Mutating an antibody Fv against an ANR family transcriptional regulator

The target is an ANR family transcriptional regulator from Pasteurellaceae, possibly just one domain of it.

Target sequence: MAKVTDRRNSELAAATERSGDYRKAWALWDKAAGETTNHKHRIWCINRAEFCNRVAIRPFSQGESK

Starting Fv, numbered sequentially along each chain: VH: EVQLQQSGTVLARPGTSVKMSCKASGYDFTQARIHWVKQRPGQGLEWIGSILSLLDDTNYKQKFKGKAKLTAVTSASTAYMEVNSLTNEDSAVYYCTRSESYELLDYWGQGTLVTVSA VL: DIQMTQTTSSLSASLGDRVTIGCRASQDVSYLLNWYQQKPDGAVRLLIYYASNLQSGVPSRFSGSGSGTHFSLTISNLEQEDIGTYFCHQGLKYPHTFGSGTKLEIK

Here is the predicted structure of the unmutated complex.
């Protein structure tokens, strides 16, 4: 139950990240980190939020990361 | 330079409310979360909650739910905290501080002293 | 809630000393343990983030170590400006929690 909720929130963040909206993706990953009860999932969300924040401040050219 | 400027000292009577502010500058207000931390005289630091204005997302420590209300006005780069039903236990310095994606509190305001006395 | 314990509430040390302040978490916090300094006037600043990374502008005589549940902050070559109270903080899980603080005085 909590796992399904966590996955849906993470899936929205990931989809937003793939669309290139890194500012919004950062916020969605940060929100997902605050909502999950799974230790490893929280760390994953924190790491993705950090990545999106760095890209939002200093964006990469197309094709550099990922 | 990142700065968090907090509103001034409040002298309040028991049973009233106080609303304090935290004005942010030097960064995009929507790229960080604002946290609030309480420190009673001679005591340690206690996390109250956080707000992310971009998503209107708030989180509260359980004991502060219904006691503290966090809001923000993005166009003014300002976060607010209102503490209701004041008692002597609410006499404290209240800090605002910000976090980015790392959930660390990297810049702190100077604090707002609230004194509740009859 | 994750409880953060600093068993030493105060330390008195001499200029030039090396001091170590400990912090224990009641649950595994991975690397998400940070250290803050509160000056006597109340100003708070971040010193060490994610257990061992030095925040920009913080002197290199500050260092941190540990992971999981046991962490320490070391101040080498103690200076007068290091007077204050040091708090550990876990940022892994809401509610965020702090240790009770270790007050450092120079004798």
């Amino acid at each position: 139950m909590a796992k399904v909720t966590d996955r849906r929130n993470s899936e929205l963040a990931a989809a937003t990240e793939r669309s290139g909206d890194y500012r919004k993706a950062w916020a969605l990953w940060d929100k997902a980190a605050g909502e999950t009860t799974n230790h490893k999932h929280r760390i994953w969300c924190i790491n993705r939020a950090e990545f999106c924040n760095r890209v939002a401040i200093r964006p990469f050219s197309q094709g550099e990361s990922k | 330079e990142v700065q968090l400027q907090q509103s001034g000292t409040v002298l309040a009577r028991p049973g009233t409310s106080v609303k304090m502010s935290c004005k942010a500058s030097g960064y995009d207000f929507t790229q960080a979360r604002i946290h609030w931390v309480k420190q009673r005289p001679g005591q340690g630091l206690e996390w109250i909650g956080s707000i992310l204005s971009l998503l209107d997302d708030t989180n509260y420590k359980q004991k502060f739910k219904g006691k503290a209300k966090l809001t923000a006005v993005t166009s003014a780069s300002t976060a607010y905290m209102e503490v209701n039903s004041l008692t002597n236990e609410d006499s404290a310095v209240y800090y605002c501080t910000r976090s980015e994606s790392y959930e660390l509190l990297d810049y702190w305001g100077q604090g707002t002293l609230v004194t509740v006395s009859a | 809630d994750i409880q953060m314990t600093q068993t030493t509430s105060s330390l008195s040390a001499s200029l030039g000393d090396r001091v170590t302040i400990g912090c224990r978490a009641s649950q595994d916090v991975s690397y998400l343990l940070n250290w803050y300094q509160q000056k006597p006037d109340g100003a708070v600043r971040l010193l060490i983030y994610y257990a061992s990374n030095l925040q920009s502008g913080v002197p290199s005589r500050f260092s941190g170590s540990g992971s999981g549940t046991h962490f320490s902050l070391t101040i080498s070559n103690l200076e007068q400006e290091d007077i204050g109270t040091y708090f550990c903080h876990q940022g892994l899980k809401y509610p965020h929690t702090f240790g009770s603080g270790t007050k450092l005085e120079i004798k």

All structures and binding effects here are computed predictions, and none is a laboratory measurement.

Round 1 puts glycine in place of heavy Leu54 and asparagine in place of light Ser30. The leucine, in CDR-H2, rests against target Arg23 and Ala27, while the serine grazes target His39 and Ile43. The variant is predicted to lower affinity, so the starting design stays as the reference. No reliable pose emerges for it. Glycine removes a nonpolar side chain and loosens the loop, a plausible cause, but the two mutations cannot be separated.

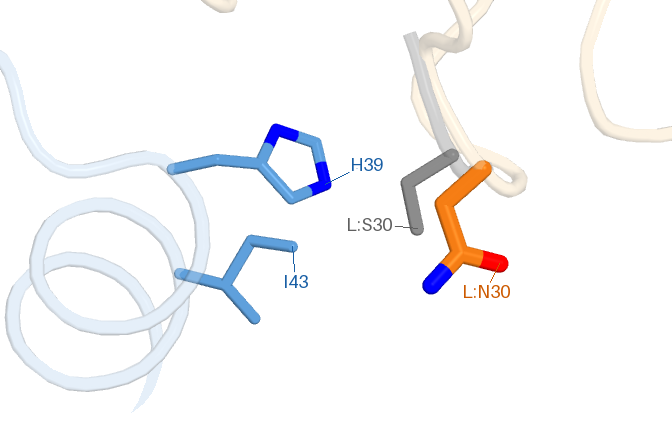
Asparagine in place of light Ser30, overlaid on the earlier design's pose near target His39 and Ile43, with the old side chain gray, the new one orange and target residues blue. The close-ups each come from a single predicted structure, whose polar contacts are dashed; the description keeps to bonds found in a majority of the models.

Round 2 tries tyrosine in place of heavy Arg33 and histidine in place of heavy Tyr102. The arginine, in CDR-H1, forms a salt bridge with target Asp30, and Tyr102, in CDR-H3, lightly brushes target Ile46 and Glu50. The modelled interaction weakens, and the pair is dropped. Again the pose is too uncertain to read. Tyrosine cannot supply the positive charge that pairs with Asp30, though the histidine may also contribute.

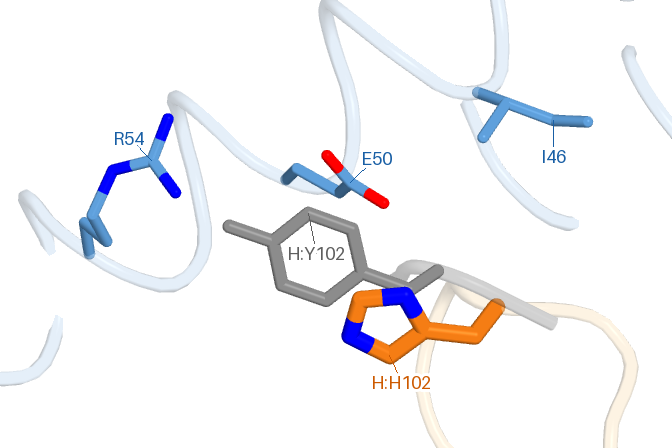
Histidine in place of heavy Tyr102, with target Ile46, Glu50 and Arg54.

Round 3 puts glutamine in place of heavy Glu100, a CDR-H3 residue in marginal contact with target Trp26 and Asn53. This is likely a better binder by prediction, and it becomes the reference. Gln100 makes a backbone hydrogen bond with Trp26, while heavy Thr30 loses its hydrogen bond to target Arg23. Glutamine keeps the shape and drops the charge, which probably suits a loop facing the target's acidic Asp30 and Glu50.

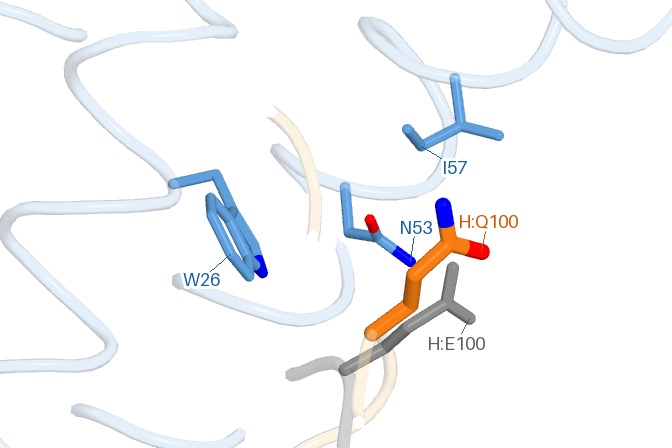
Glutamine in place of heavy Glu100, with target Trp26, Asn53 and Ile57.

Round 4 combines glycine in place of heavy Glu103 with phenylalanine in place of light His96. The glutamate sits close to the like charge of target Asp30, and the histidine, in CDR-L3, has no lasting contact with the target. The variant is predicted to enhance affinity greatly, and both mutations enter the reference. Neither new residue touches the target consistently, though light Tyr94 settles against target Gly34. Relief of charge repulsion is the simplest inference, but Phe96 could also help by supporting the loops from within.

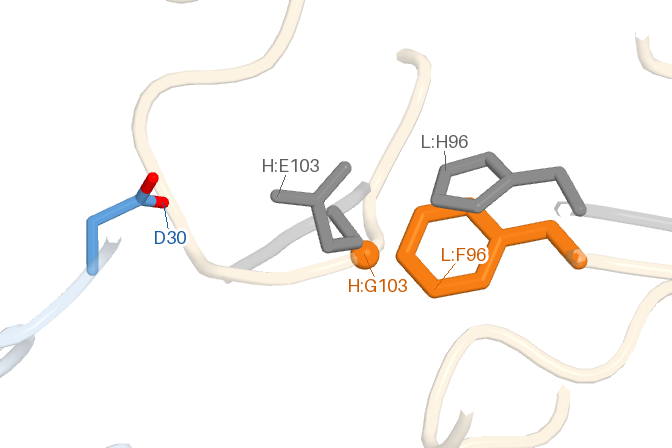
Glycine in place of heavy Glu103 and phenylalanine in place of light His96, with target Asp30.

Round 5 tests valine in place of light Ser30, which now only skims target Ile43 from CDR-L1. The computed interaction is preserved, and the serine stays. Valine reaches target His39 and Ile43 only faintly, so the position seems too peripheral for a small hydrophobic group to bury much surface.

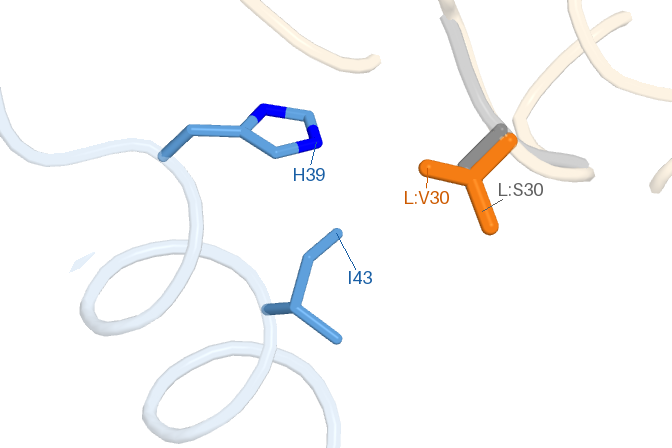
Valine in place of light Ser30, with target His39 and Ile43.

Round 6 puts glutamate in place of heavy Gln31 and asparagine in place of heavy Asp57. The glutamine lies against target Arg23. The aspartate, in CDR-H2, lies against target Lys31 but also near the negative Glu35. The result is expected to bind better and takes over as the reference. Glu31 still leans on Arg23, Asn57 keeps the Lys31 contact and hydrogen bonds to Glu35, and heavy Tyr102 gains a backbone hydrogen bond with target Glu50. An amide can donate a hydrogen bond to a carboxylate that an acid would repel, which may explain the gain, although neither mutation is tested alone.

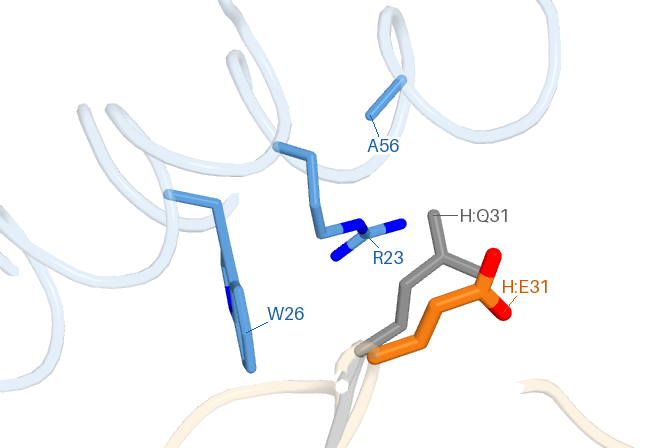
Glutamate in place of heavy Gln31, with target Arg23, Trp26 and Ala56.

Round 7 tries glutamine in place of heavy Leu55 and tryptophan in place of light Lys93. The leucine covers target Ala27, Leu28 and Lys31, and the lysine presses against target Arg42 despite their shared charge. The prediction marks this variant as affinity-lowering, so it is set aside. Gln55 keeps Ala27 and Leu28 but loses Lys31, and Trp93 spreads over target Thr37, His39 and Arg42. Heavy Tyr102 picks up contacts with target Asp30, Gly34 and Arg42, while the hydrogen bonds from heavy Asn57 to target Glu35 and from light Asp28 to target His39 disappear. A polar group on a greasy patch may be costly, or the bulky tryptophan may shift the fit.

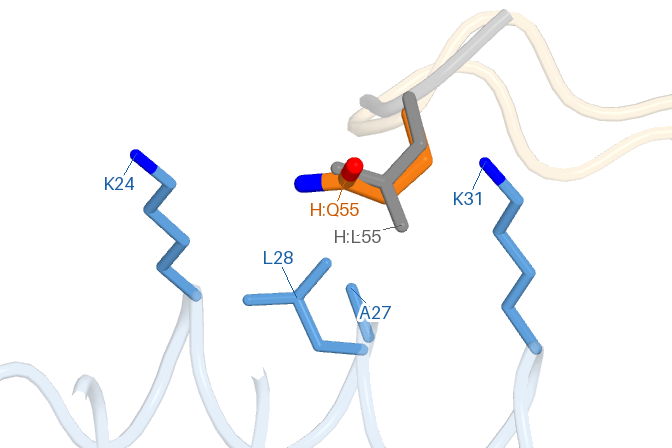
Glutamine in place of heavy Leu55, with target Lys24, Ala27, Leu28 and Lys31.

Round 8 puts methionine in place of heavy Leu54, which sits on target Arg23 and Ala27. Binding holds steady in the model, and the reference keeps its leucine. Methionine retains Arg23 and trades Ala27 for Lys24. Either nonpolar side chain can apparently lie along this helix, since arginine and lysine offer hydrocarbon stems to rest on.

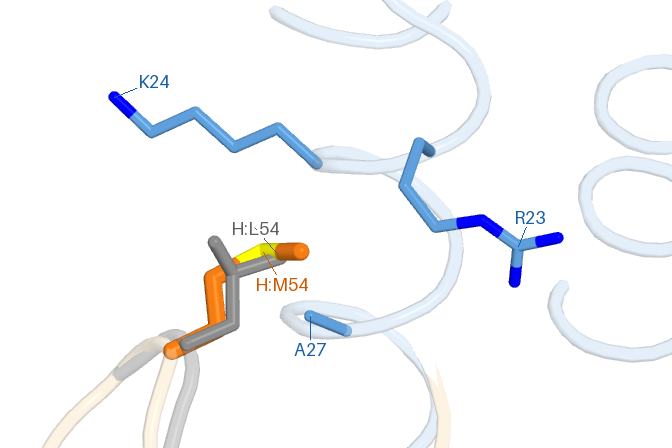
Methionine in place of heavy Leu54, with target Arg23, Lys24 and Ala27.

Round 9 pairs aspartate in place of heavy Glu31 with histidine in place of heavy Gln100. The glutamate contacts target Arg23, and the glutamine touches target Asn53 and has its backbone hydrogen bond with Trp26. The pair is predicted to be on par with the reference and is not kept. Asp31 forms a salt bridge with Arg23, and His100 keeps the Trp26 bond while adding hydrogen bonding to Asn53. Heavy Leu54, however, slips off Arg23. That loss, or the cost of taking polar groups out of water, may cancel the new bonds.

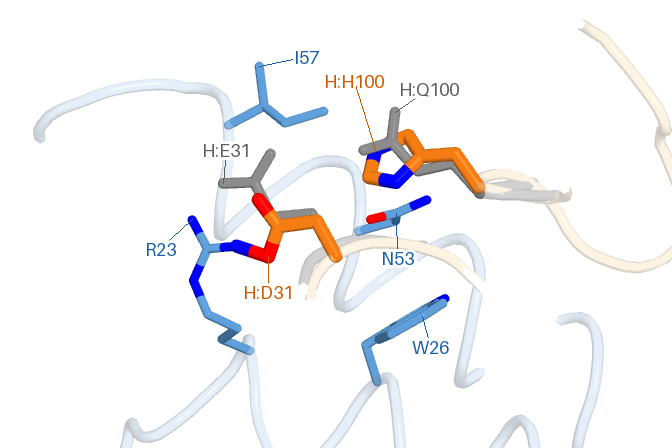
Histidine in place of heavy Gln100 and aspartate in place of heavy Glu31, with target Arg23, Trp26, Asn53 and Ile57.

Round 10 puts threonine in place of heavy Tyr102 and serine in place of light Tyr94. The heavy tyrosine lies on target Ala33 and Ile46 and has a backbone hydrogen bond with Glu50, while the light one covers target Gly34. Predicted affinity falls sharply, and both tyrosines stay. Thr102 keeps Ile46 and hydrogen bonds to target Asp30 but gives up Ala33 and Glu50, and Ser94 makes no stable contact. Small residues such as alanine and glycine leave flat spots on a helix that rings cover well, so the loss probably reflects uncovered surface, in unknown shares between the two sites.

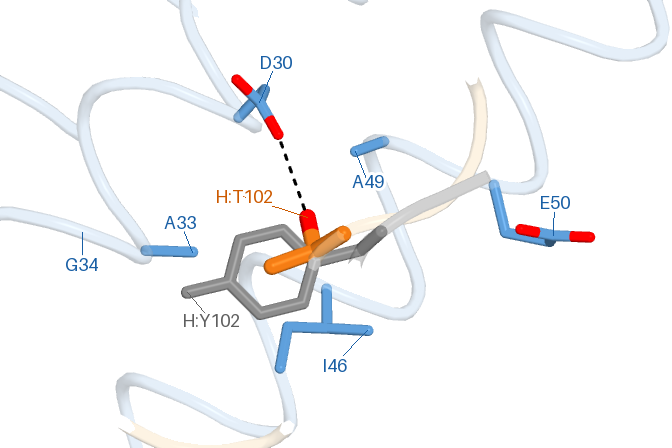
Threonine in place of heavy Tyr102, with target Asp30, Ala33, Gly34, Ile46 and Glu50.

Round 11 tries phenylalanine in place of light Tyr31 and glutamine in place of light Tyr50. Tyr31 hydrogen bonds to target Asn47, and Tyr50, in CDR-L2, just reaches target Glu50. The interaction is predicted to be preserved, and the reference is unchanged. Neither replacement holds a contact, and light Asp28 loses its hydrogen bond to target His39. These bonds presumably add little, perhaps because water can replace them.

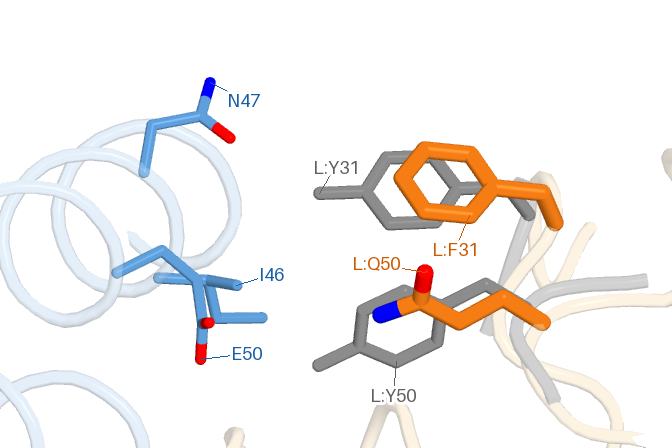
Phenylalanine in place of light Tyr31 and glutamine in place of light Tyr50, with target Ile46, Asn47 and Glu50.

Round 12 puts glutamine back in place of heavy Glu31, which rests on target Arg23, and valine in place of heavy Leu104, which has no regular target contact. The variant is expected to bind about as well as the reference and is not adopted. Gln31 also rests on Arg23, Val104 stays clear of the target, and heavy Tyr102 adds contact with target Asp30 and a hydrogen bond to the Gly34 backbone. A charge at heavy position 31 therefore looks optional, which points tentatively to Asn57 as the useful mutation in round 6.

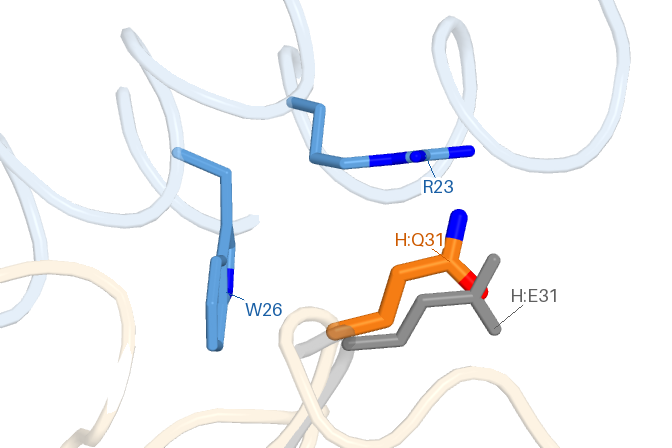
Glutamine in place of heavy Glu31, with target Arg23 and Trp26.

Round 13 tests serine in place of heavy Tyr102, the residue spanning target Ala33, Ile46 and Glu50. The mutation is computed to lower affinity and is dropped. Serine keeps Ile46 and the backbone hydrogen bond with Glu50 but loses Ala33. Because this mutation stands alone, it suggests that the large ring itself matters, consistent with the poorer predictions for the variants carrying histidine or threonine here.

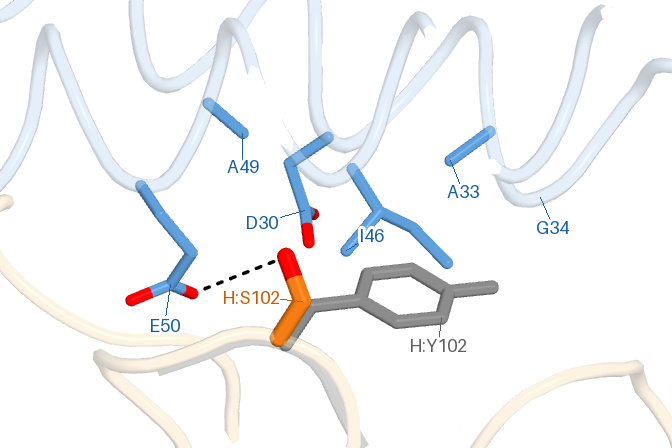
Serine in place of heavy Tyr102, with target Asp30, Ala33, Gly34, Ile46 and Glu50.

Round 14 puts asparagine in place of heavy Ser101, which hydrogen bonds to target Glu50. The modelled interaction is about as strong as before, and the serine remains. Asparagine only grazes Glu50 and Asn53, so the serine's hydrogen bond appears dispensable.

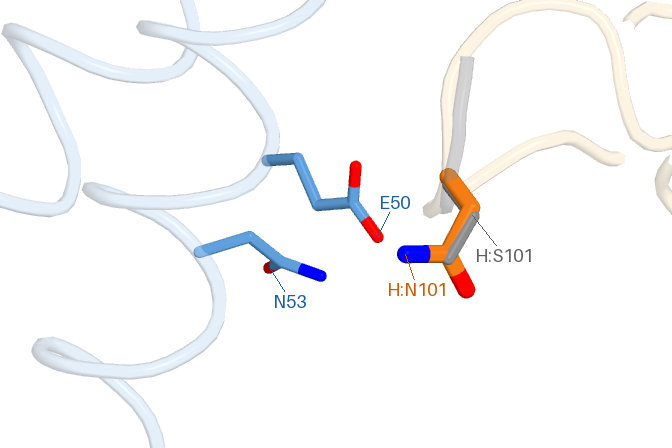
Asparagine in place of heavy Ser101, with target Glu50 and Asn53.

Round 15 tries tryptophan in place of heavy Arg33, the salt bridge partner of target Asp30. By prediction this is likely a poorer binder, so the arginine stays. Trp33 lies against target Trp26 and Asp30 and hydrogen bonds to the latter, and heavy Tyr102 gains contact with target Gly34. But heavy Asn57 loses its hydrogen bond to target Glu35, and heavy Ser101 and Tyr102 lose theirs to Glu50. A neutral ring seems a poor substitute for the charge and may displace neighbouring loops, which also fits the tyrosine variant in round 2.

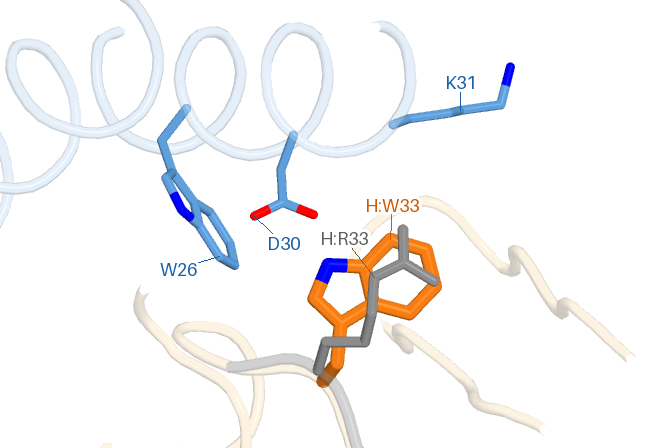
Tryptophan in place of heavy Arg33, with target Trp26, Asp30 and Lys31.

The best design overall is the reference from round 6. It carries heavy Glu31, Asn57, Gln100 and Gly103 together with light Phe96, has a confidently modelled interface, and is predicted to bind far better than the start.

Final Fv: VH: EVQLQQSGTVLARPGTSVKMSCKASGYDFTEARIHWVKQRPGQGLEWIGSILSLLDNTNYKQKFKGKAKLTAVTSASTAYMEVNSLTNEDSAVYYCTRSQSYGLLDYWGQGTLVTVSA VL: DIQMTQTTSSLSASLGDRVTIGCRASQDVSYLLNWYQQKPDGAVRLLIYYASNLQSGVPSRFSGSGSGTHFSLTISNLEQEDIGTYFCHQGLKYPFTFGSGTKLEIK

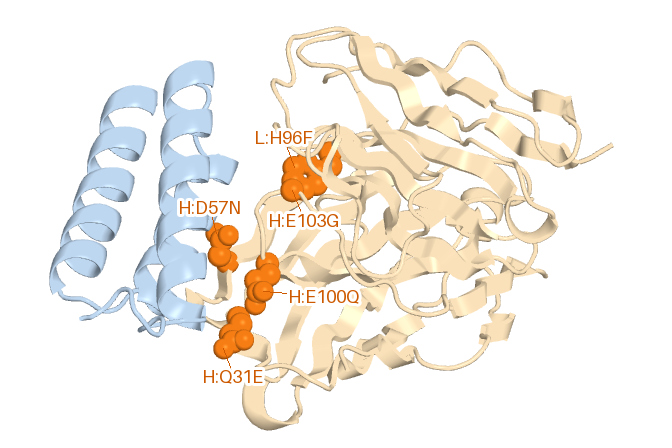
The whole final complex, with the target pale blue, the binder pale orange and side chains that differ from the start as orange spheres.

For this target, the predictions favor a binder that respects the acidic residues on its helices. That means arginine at heavy 33 to pair with target Asp30, and uncharged residues at heavy 100, 103 and 57. Only the glutamine at 100 is supported by a lone mutation, but every improvement removes an acid from one of these positions.

They also favor tyrosine at heavy 102 over target Ala33 and Ile46. With less direct evidence, they favor nonpolar side chains at heavy 54 and 55 along the target helix from Arg23 to Lys31, and tyrosine at light 94 over target Gly34. Heavy 31 and 101 and light 30, 31 and 50 tolerate some variation without predicted gain. The things to avoid are acids next to target Asp30 or Glu35, an aromatic ring in place of heavy Arg33, and shrinking the side chains that cover the helices.